User: The target is a DUF4303 domain-containing protein.

Target sequence: MLRMNKKMSDLINDMSCKTKSLPADLSNYISMGFCKRNGCQLLAALSSKDVNVDLETFPDKTGYECFFNSVHIDDYVESNYLDNAFLFIDELFKAWRQHNKNELVNAIVSKDEFGVVVKFHLERIGESWVSDNLEKYEEAILIANSTVDLPSIISSPGGTQISPTIVEIMRPE

Starting nanobody, numbered sequentially: QVQLVESGGGLVQAGGSLRLSCAASGFLSGLSDMAWYRQAPGKEREWVAAIMNIARKHKYADSVKGRFTISRDNAKNTVYLQMNSLKPEDTAVYYCYVKRRGEYWGQGTQVTVSA

This is the structural model for those sequences.
Amino acid sequence: MLRMNKKMSDLINDMSCKTKSLPADLSNYISMGFCKRNGCQLLAALSSKDVNVDLETFPDKTGYECFFNSVHIDDYVESNYLDNAFLFIDELFKAWRQHNKNELVNAIVSKDEFGVVVKFHLERIGESWVSDNLEKYEEAILIANSTVDLPSIISSPGGTQISPTIVEIMRPE
Amino acid sequence: QVQLVESGGGLVQAGGSLRLSCAASGFLSGLSDMAWYRQAPGKEREWVAAIMNIARKHKYADSVKGRFTISRDNAKNTVYLQMNSLKPEDTAVYYCYVKRRGEYWGQGTQVTVSA
């Protein structure tokens, strides 16, 4: 499953795909692996904070996961935020597929004029972080689950333009 | 470095209103998730409200729903907590919180609600 709004598809279609590898700091968050807390899947590096937040504080486990599993790409690079975000979720999905063969995770990329944030959570029936109508958001938004090979889709030289309608039609059954 | 400065606390009678501000300075974009926590004497710190960067999601603790409103001014890098219909049990030190590469807390602002 891969979904995005028009703001995101326009940005991707104008990208030059300059970034070849993820900065070490970002890769380290992934290489430190995953842990489980209160039935939630977290990046271990992001779960060791002193913030004591009960699960009841969030409406669901997706909200709990998106609170902890949040990375501001603009904290780690000076430019090419989207390129780095897509490399990050590609590495994240590869690590997740090795970690857990039976469950999927969703990654959410959001961009405004200041930077790019990646959030991720376990895929659960009836739970979502964002609305079904991505066009109502002011941010550029992309959502992918861990079955997607996102860099191959986005990095294709002279390849197919990405549109929200085509992506929604390609939704898995 | 991120710095958070809370203001707007004070003494108010029950039923009154206060508006808290949290000004963020340093390297902070408008995409940050920002939250308000509060801590009453002898109690654990509790989450009050959050504004999440995607979709302007606003989340509230059940004890404050309908009375408190969180908002953000991205041009000023400032988050607000409008507190209406205040109760004595809302008496606490209110803290602003943001998570980026690290966790950042403000120094807190005291809110006291008299009966």

All structures and binding outcomes here are computed estimates, and none has been measured.

Determine whether binding rises after p.Arg56Val + p.Glu103Leu in the binder.

Advisor: Yes, it is predicted to rise. In CDR2, Arg56 gives up a salt bridge to target Glu138, and valine packs on target Val130. Neighbouring binder residues Asn53 and Ile54 gain hydrogen bonds to the target, though Lys57 loses one. In CDR3, Leu103 rests against target Asp50, which glutamate only grazes, possibly easing charge repulsion. Either substitution could be responsible, and both enter the baseline.

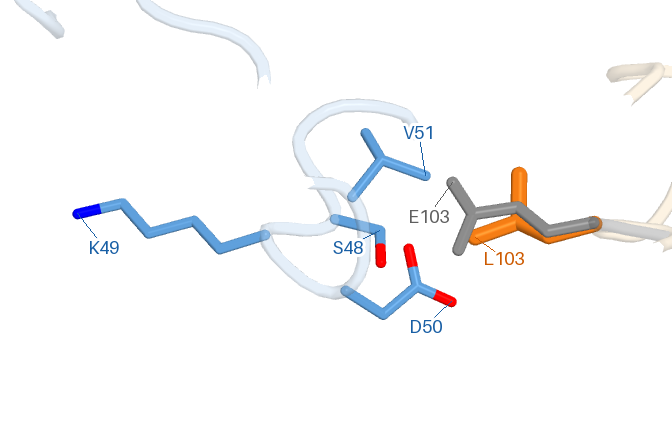
The p.Glu103Leu site by target Asp50 and Val51, with the old side chain gray, the new one orange and target residues blue. In every panel, a dashed line is a polar contact in that particular model; a bond that most other predictions lack is treated as absent in the text.

User: How would p.Leu31Ile + p.Arg100Lys change the interaction?

Advisor: It would weaken it greatly, by prediction, so the baseline stays. In CDR1, Leu31 lies against target Asp112, Gly115, Val116 and Val117, while the differently branched isoleucine makes no lasting contact. In CDR3, lysine keeps Arg100's salt bridge to target Asp75 but loses the one to Asp74 and the hydrogen bond to His72. Both losses may matter.

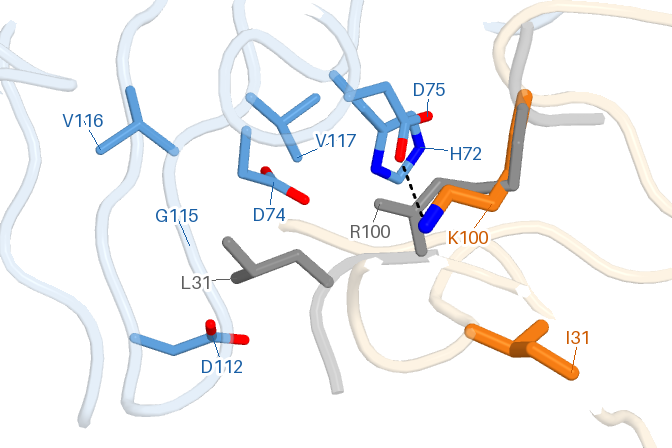
The p.Leu31Ile and p.Arg100Lys sites with target His72, Asp74, Asp75 and Val116.

User: Is binding better after p.Leu28Ile + p.Ser29Phe, or not?

Advisor: Better, yes, as modelled. Ile28 in CDR1 keeps leucine's packing on target Phe114 and also reaches Asp74. Position 29 has no stable target contact with either side chain, so its part is unclear. The binder's framework Tyr37 also gains a hydrogen bond to the backbone of target Val51. The pair is carried forward.

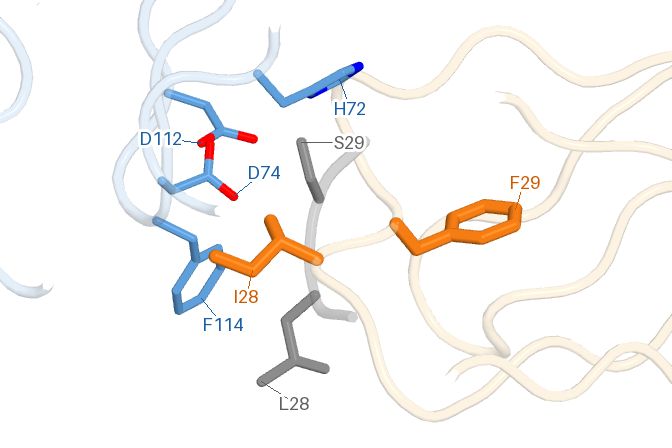
The p.Leu28Ile and p.Ser29Phe sites with target Asp74 and Phe114.

User: Is this binder improved by p.Leu31Trp + p.Ser32Tyr?

Advisor: It appears not; predicted binding worsens sharply, and no reliable bound arrangement emerges. In the baseline, Leu31 fits against target Lys111, Asp112 and Gly115 through Val117, while Ser32 just brushes His72. Large aromatic rings may crowd this part of CDR1.

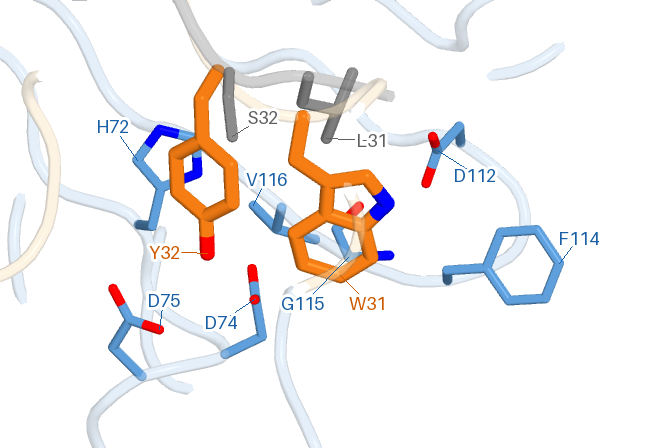
The p.Leu31Trp + p.Ser32Tyr mutant laid onto the baseline pose, near target His72, Asp112 and Val116.

User: Determine whether binding rises after p.Ser32Thr + p.Tyr97Ser.

Advisor: No, it is predicted to fall. Thr32, like serine, hardly meets target His72. Tyr97 in CDR3 covers target Val51 and Phe67, and the much smaller serine holds neither. Binder Tyr37 also loses its packing on Val51. Uncovering this hydrophobic patch is the likelier cause, though the pairing leaves that unproven.

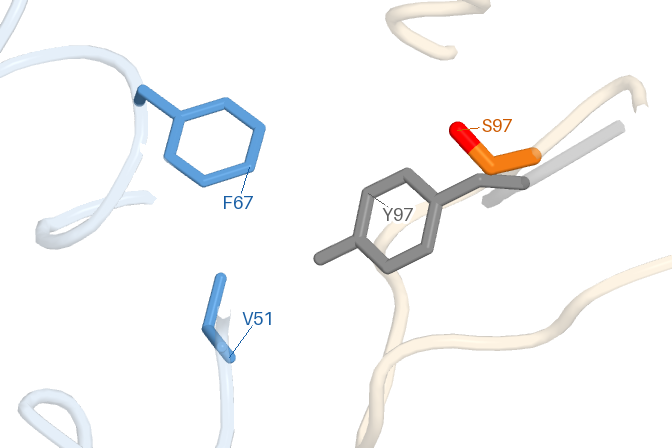
The p.Tyr97Ser site with target Val51 and Phe67.

User: How would p.Leu31Met + p.Val56Asp change the interaction?

Advisor: It is expected to weaken it. Met31 keeps most of leucine's contacts, trading target Gly115 for Ser110. Asp56 loses valine's packing on target Val130 and its backbone hydrogen bond with Trp129, and binder Asn53 loses its bonds to target Ser110 and Trp129. A carboxylate probably suits this nonpolar spot poorly, but methionine may contribute too.

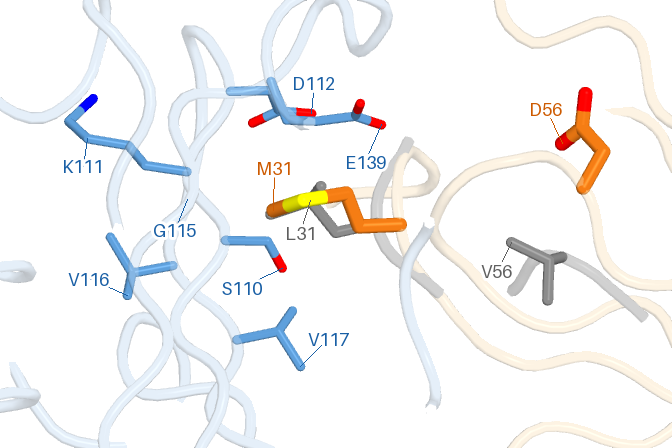
The p.Leu31Met and p.Val56Asp sites with target Ser110, Val116, Val117 and Glu139.

User: Is binding better after p.Ile54Lys + p.Arg100Lys, or not?

Advisor: Not. It's predicted to be far worse, with no dependable placement on the target. Ile54 in CDR2 nestles among target Ser110, Trp129, Val130, Tyr137, Glu139 and Ile141, a largely hydrophobic site where a charge may be costly. Arg100's hold on target His72, Asp74 and Asp75 is disturbed at the same time, so the effects can't be separated.

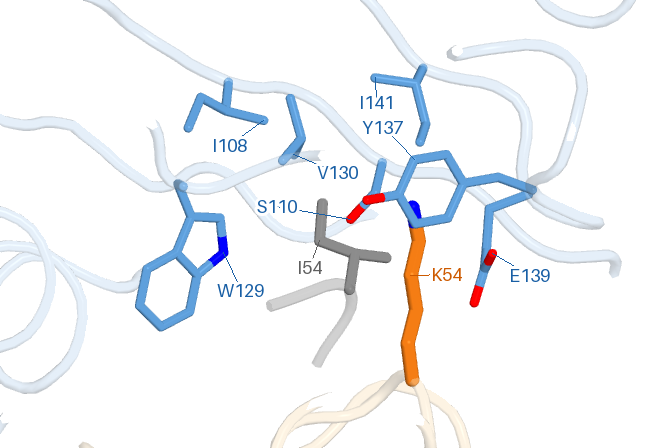
The p.Ile54Lys site, laid onto the baseline pose, with target Trp129, Val130, Tyr137 and Ile141.

User: Is this binder improved by p.Arg100Tyr?

Advisor: It appears not; computed binding drops steeply, and the complex can't be modelled with confidence. This lone substitution shows that position 100 matters in itself. Arginine's broad, positive tip can engage target Asp74 and Asp75 together while hydrogen bonding to His72, and neutral tyrosine cannot form those salt bridges.

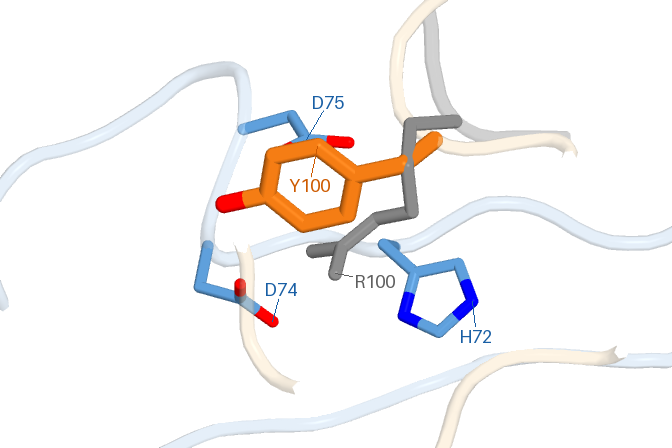
The p.Arg100Tyr mutant laid onto the baseline pose, with target His72, Asp74 and Asp75.

User: Determine whether binding rises after p.Tyr97Trp.

Advisor: No, it falls in the prediction. Tryptophan packs on target Val51 and Phe67 just as tyrosine does, and binder Arg101 even gains a backbone hydrogen bond to target Asp75. The contacts don't explain the decline; perhaps the larger ring fits less comfortably.

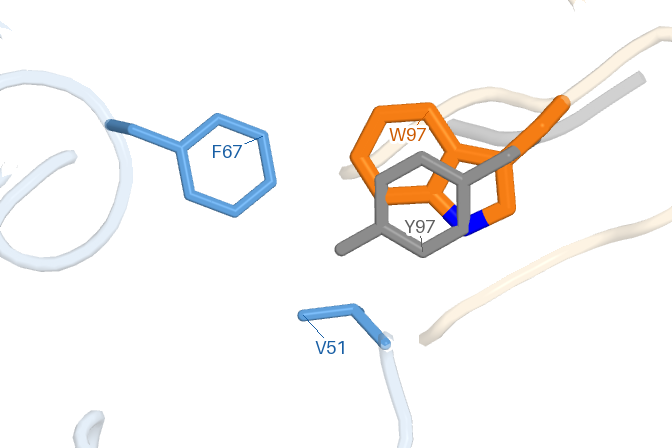
The p.Tyr97Trp site with target Val51 and Phe67.

User: How would p.Ile28Phe + p.Arg100His change the interaction?

Advisor: It would weaken it severely, as modelled. Phe28 still meets target Phe114 but no longer Asp74. His100, shorter than arginine and mostly uncharged, loses the salt bridges to target Asp74 and Asp75 and only skims His72. Binder Tyr37 and Arg45 also let go of target Val51 and Asn52. The result fits a need for arginine, though Phe28 may share the cost.

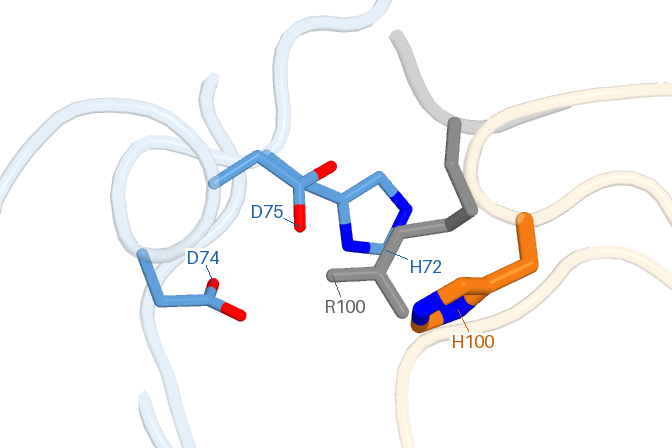
The p.Arg100His site with target His72, Asp74 and Asp75.

User: Is binding better after p.Ala55Val + p.Arg101His, or not?

Advisor: Not. It's expected to be much worse. Val55 in CDR2 touches target Trp129 as alanine does, but binder Val56 comes off target Val130. In CDR3, His101 stays against target Asp75 and Tyr76 and adds a backbone hydrogen bond, yet lacks arginine's salt bridge to Asp25. The missing charge pair and a nudged CDR2 are both plausible causes.

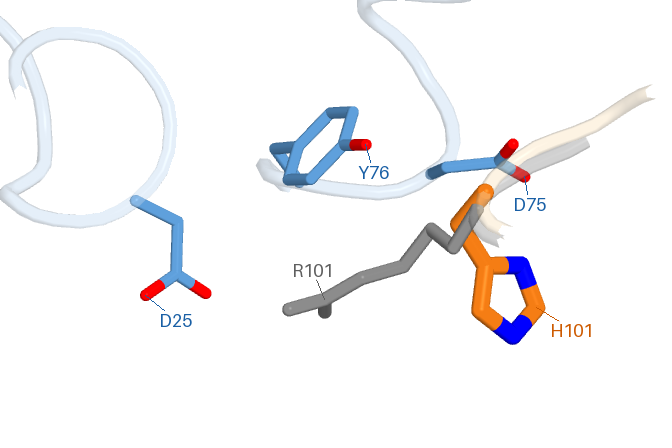
The p.Arg101His site with target Asp25, Asp75 and Tyr76.

User: Is this binder improved by p.Leu103Asn?

Advisor: It appears so, with a large predicted gain, and this mutant becomes the baseline. Both side chains pack on target Val51, so the local contact doesn't account for it. Elsewhere, the binder's framework Trp47 gains packing on target Phe58 and Phe67, and binder Lys99 also reaches Phe67. The small polar residue may let the nanobody settle more closely onto these rings.

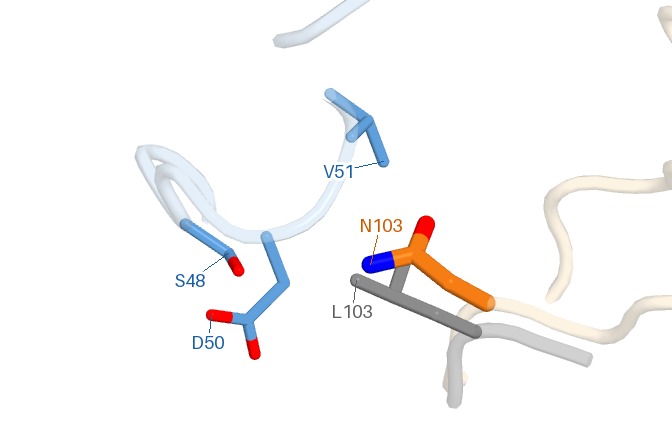
The p.Leu103Asn site with target Ser48, Asp50 and Val51.

User: Determine whether binding rises after p.Ser32Tyr + p.Arg100Lys.

Advisor: No, it is predicted to fall a long way, leaving no trustworthy pose. Tyrosine adds bulk where Ser32 sits at the edge of target His72, and lysine may be unable to span target Asp74 and Asp75 as arginine does. Each substitution has fared badly in other pairings, but neither has been tested alone.

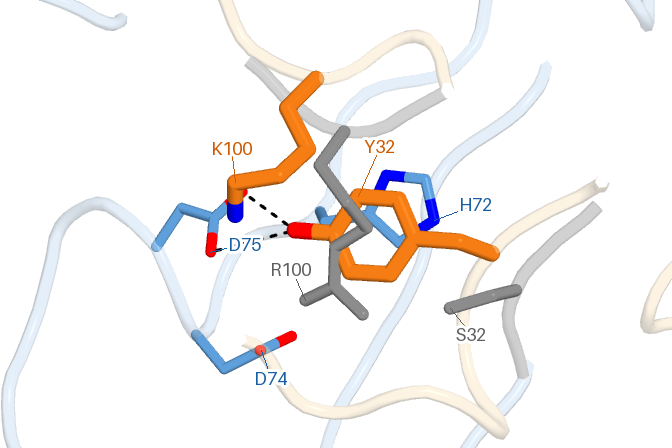
The p.Ser32Tyr and p.Arg100Lys sites with target His72, Asp74 and Asp75.

User: How would p.Ile28Thr + p.Gly30Ser change the interaction?

Advisor: The prediction is that it would weaken it greatly. Thr28 keeps target Phe114 and swaps packing on Asp74 for a hydrogen bond. Ser30 hydrogen bonds to target Asp112, which glycine scarcely contacts. However, binder Trp47, Ile54 and Val56 lose packing on target Phe67, Ser110 and Trp129, respectively. Exposed hydrogen bonds often add little because water competes for them, and replacing glycine may strain CDR1.

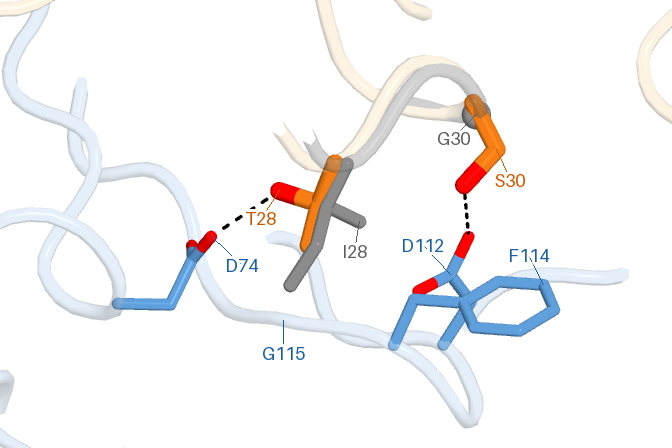
The p.Ile28Thr and p.Gly30Ser sites with target Asp74, Asp112 and Phe114.

User: Is binding better after p.Ile54Glu, or not?

Advisor: Not. It's modelled as far worse. Glutamate forms a salt bridge with target Lys119 and hydrogen bonds to Ser110 and Trp129, but gives up isoleucine's packing on Tyr137, Glu139 and Ile141 and its backbone bond to Tyr137. Binder Asn53 loses its hydrogen bonds too. Together with the lysine mutant, this suggests the site prefers hydrophobic filling to either charge.

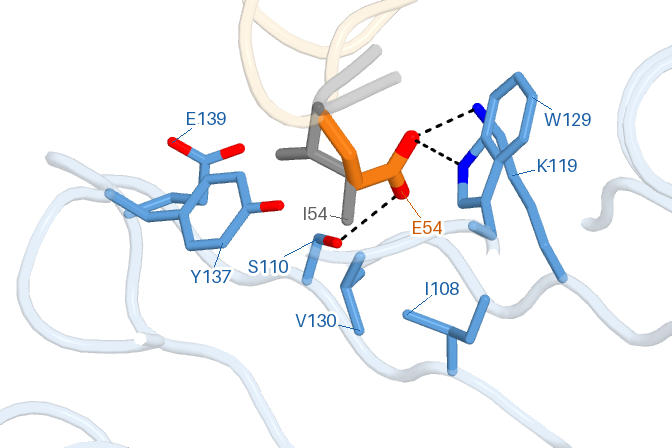
The p.Ile54Glu site with target Ser110, Lys119, Trp129 and Tyr137.

User: Which design is best overall, and what does this target want from a binder?

Advisor: The best is the baseline carrying p.Leu28Ile + p.Ser29Phe + p.Arg56Val + p.Glu103Asn relative to the start. Its interface is confidently modelled, and its predicted binding is far better than the starting nanobody's.

Final sequence: QVQLVESGGGLVQAGGSLRLSCAASGFIFGLSDMAWYRQAPGKEREWVAAIMNIAVKHKYADSVKGRFTISRDNAKNTVYLQMNSLKPEDTAVYYCYVKRRGNYWGQGTQVTVSA

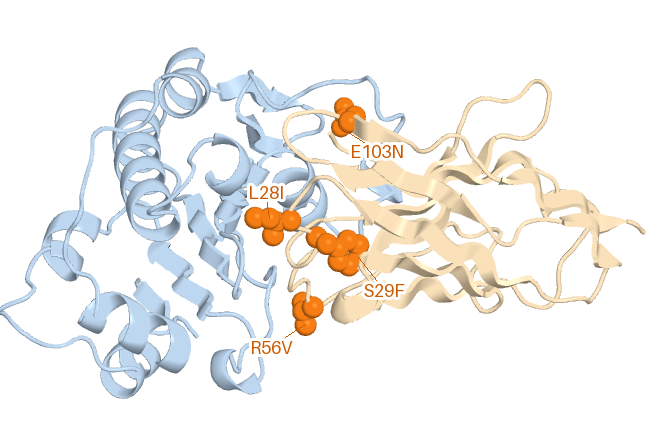
The final complex, with the target pale blue, the binder pale orange and side chains differing from the start as orange spheres.

The predictions favor arginine at binder position 100, facing target His72, Asp74 and Asp75, and probably at 101, facing Asp25. They favor aliphatic side chains in CDR1 and CDR2: Ile28 on target Phe114, Leu31 on Val116 and Val117, and Ile54 and Val56 around Trp129 and Val130. The target's Val51, Phe58 and Phe67 patch is best covered by binder Tyr37, Trp47 and Tyr97, with the small, polar Asn103 alongside.

They disfavor replacing Arg100, putting a charge at 54, or exchanging Tyr97 for serine or tryptophan. On evidence from paired substitutions only, they also disfavor aspartate at 56, large rings at 31 and 32, and extra hydrogen bonds at 28 and 30 that come with lost packing elsewhere.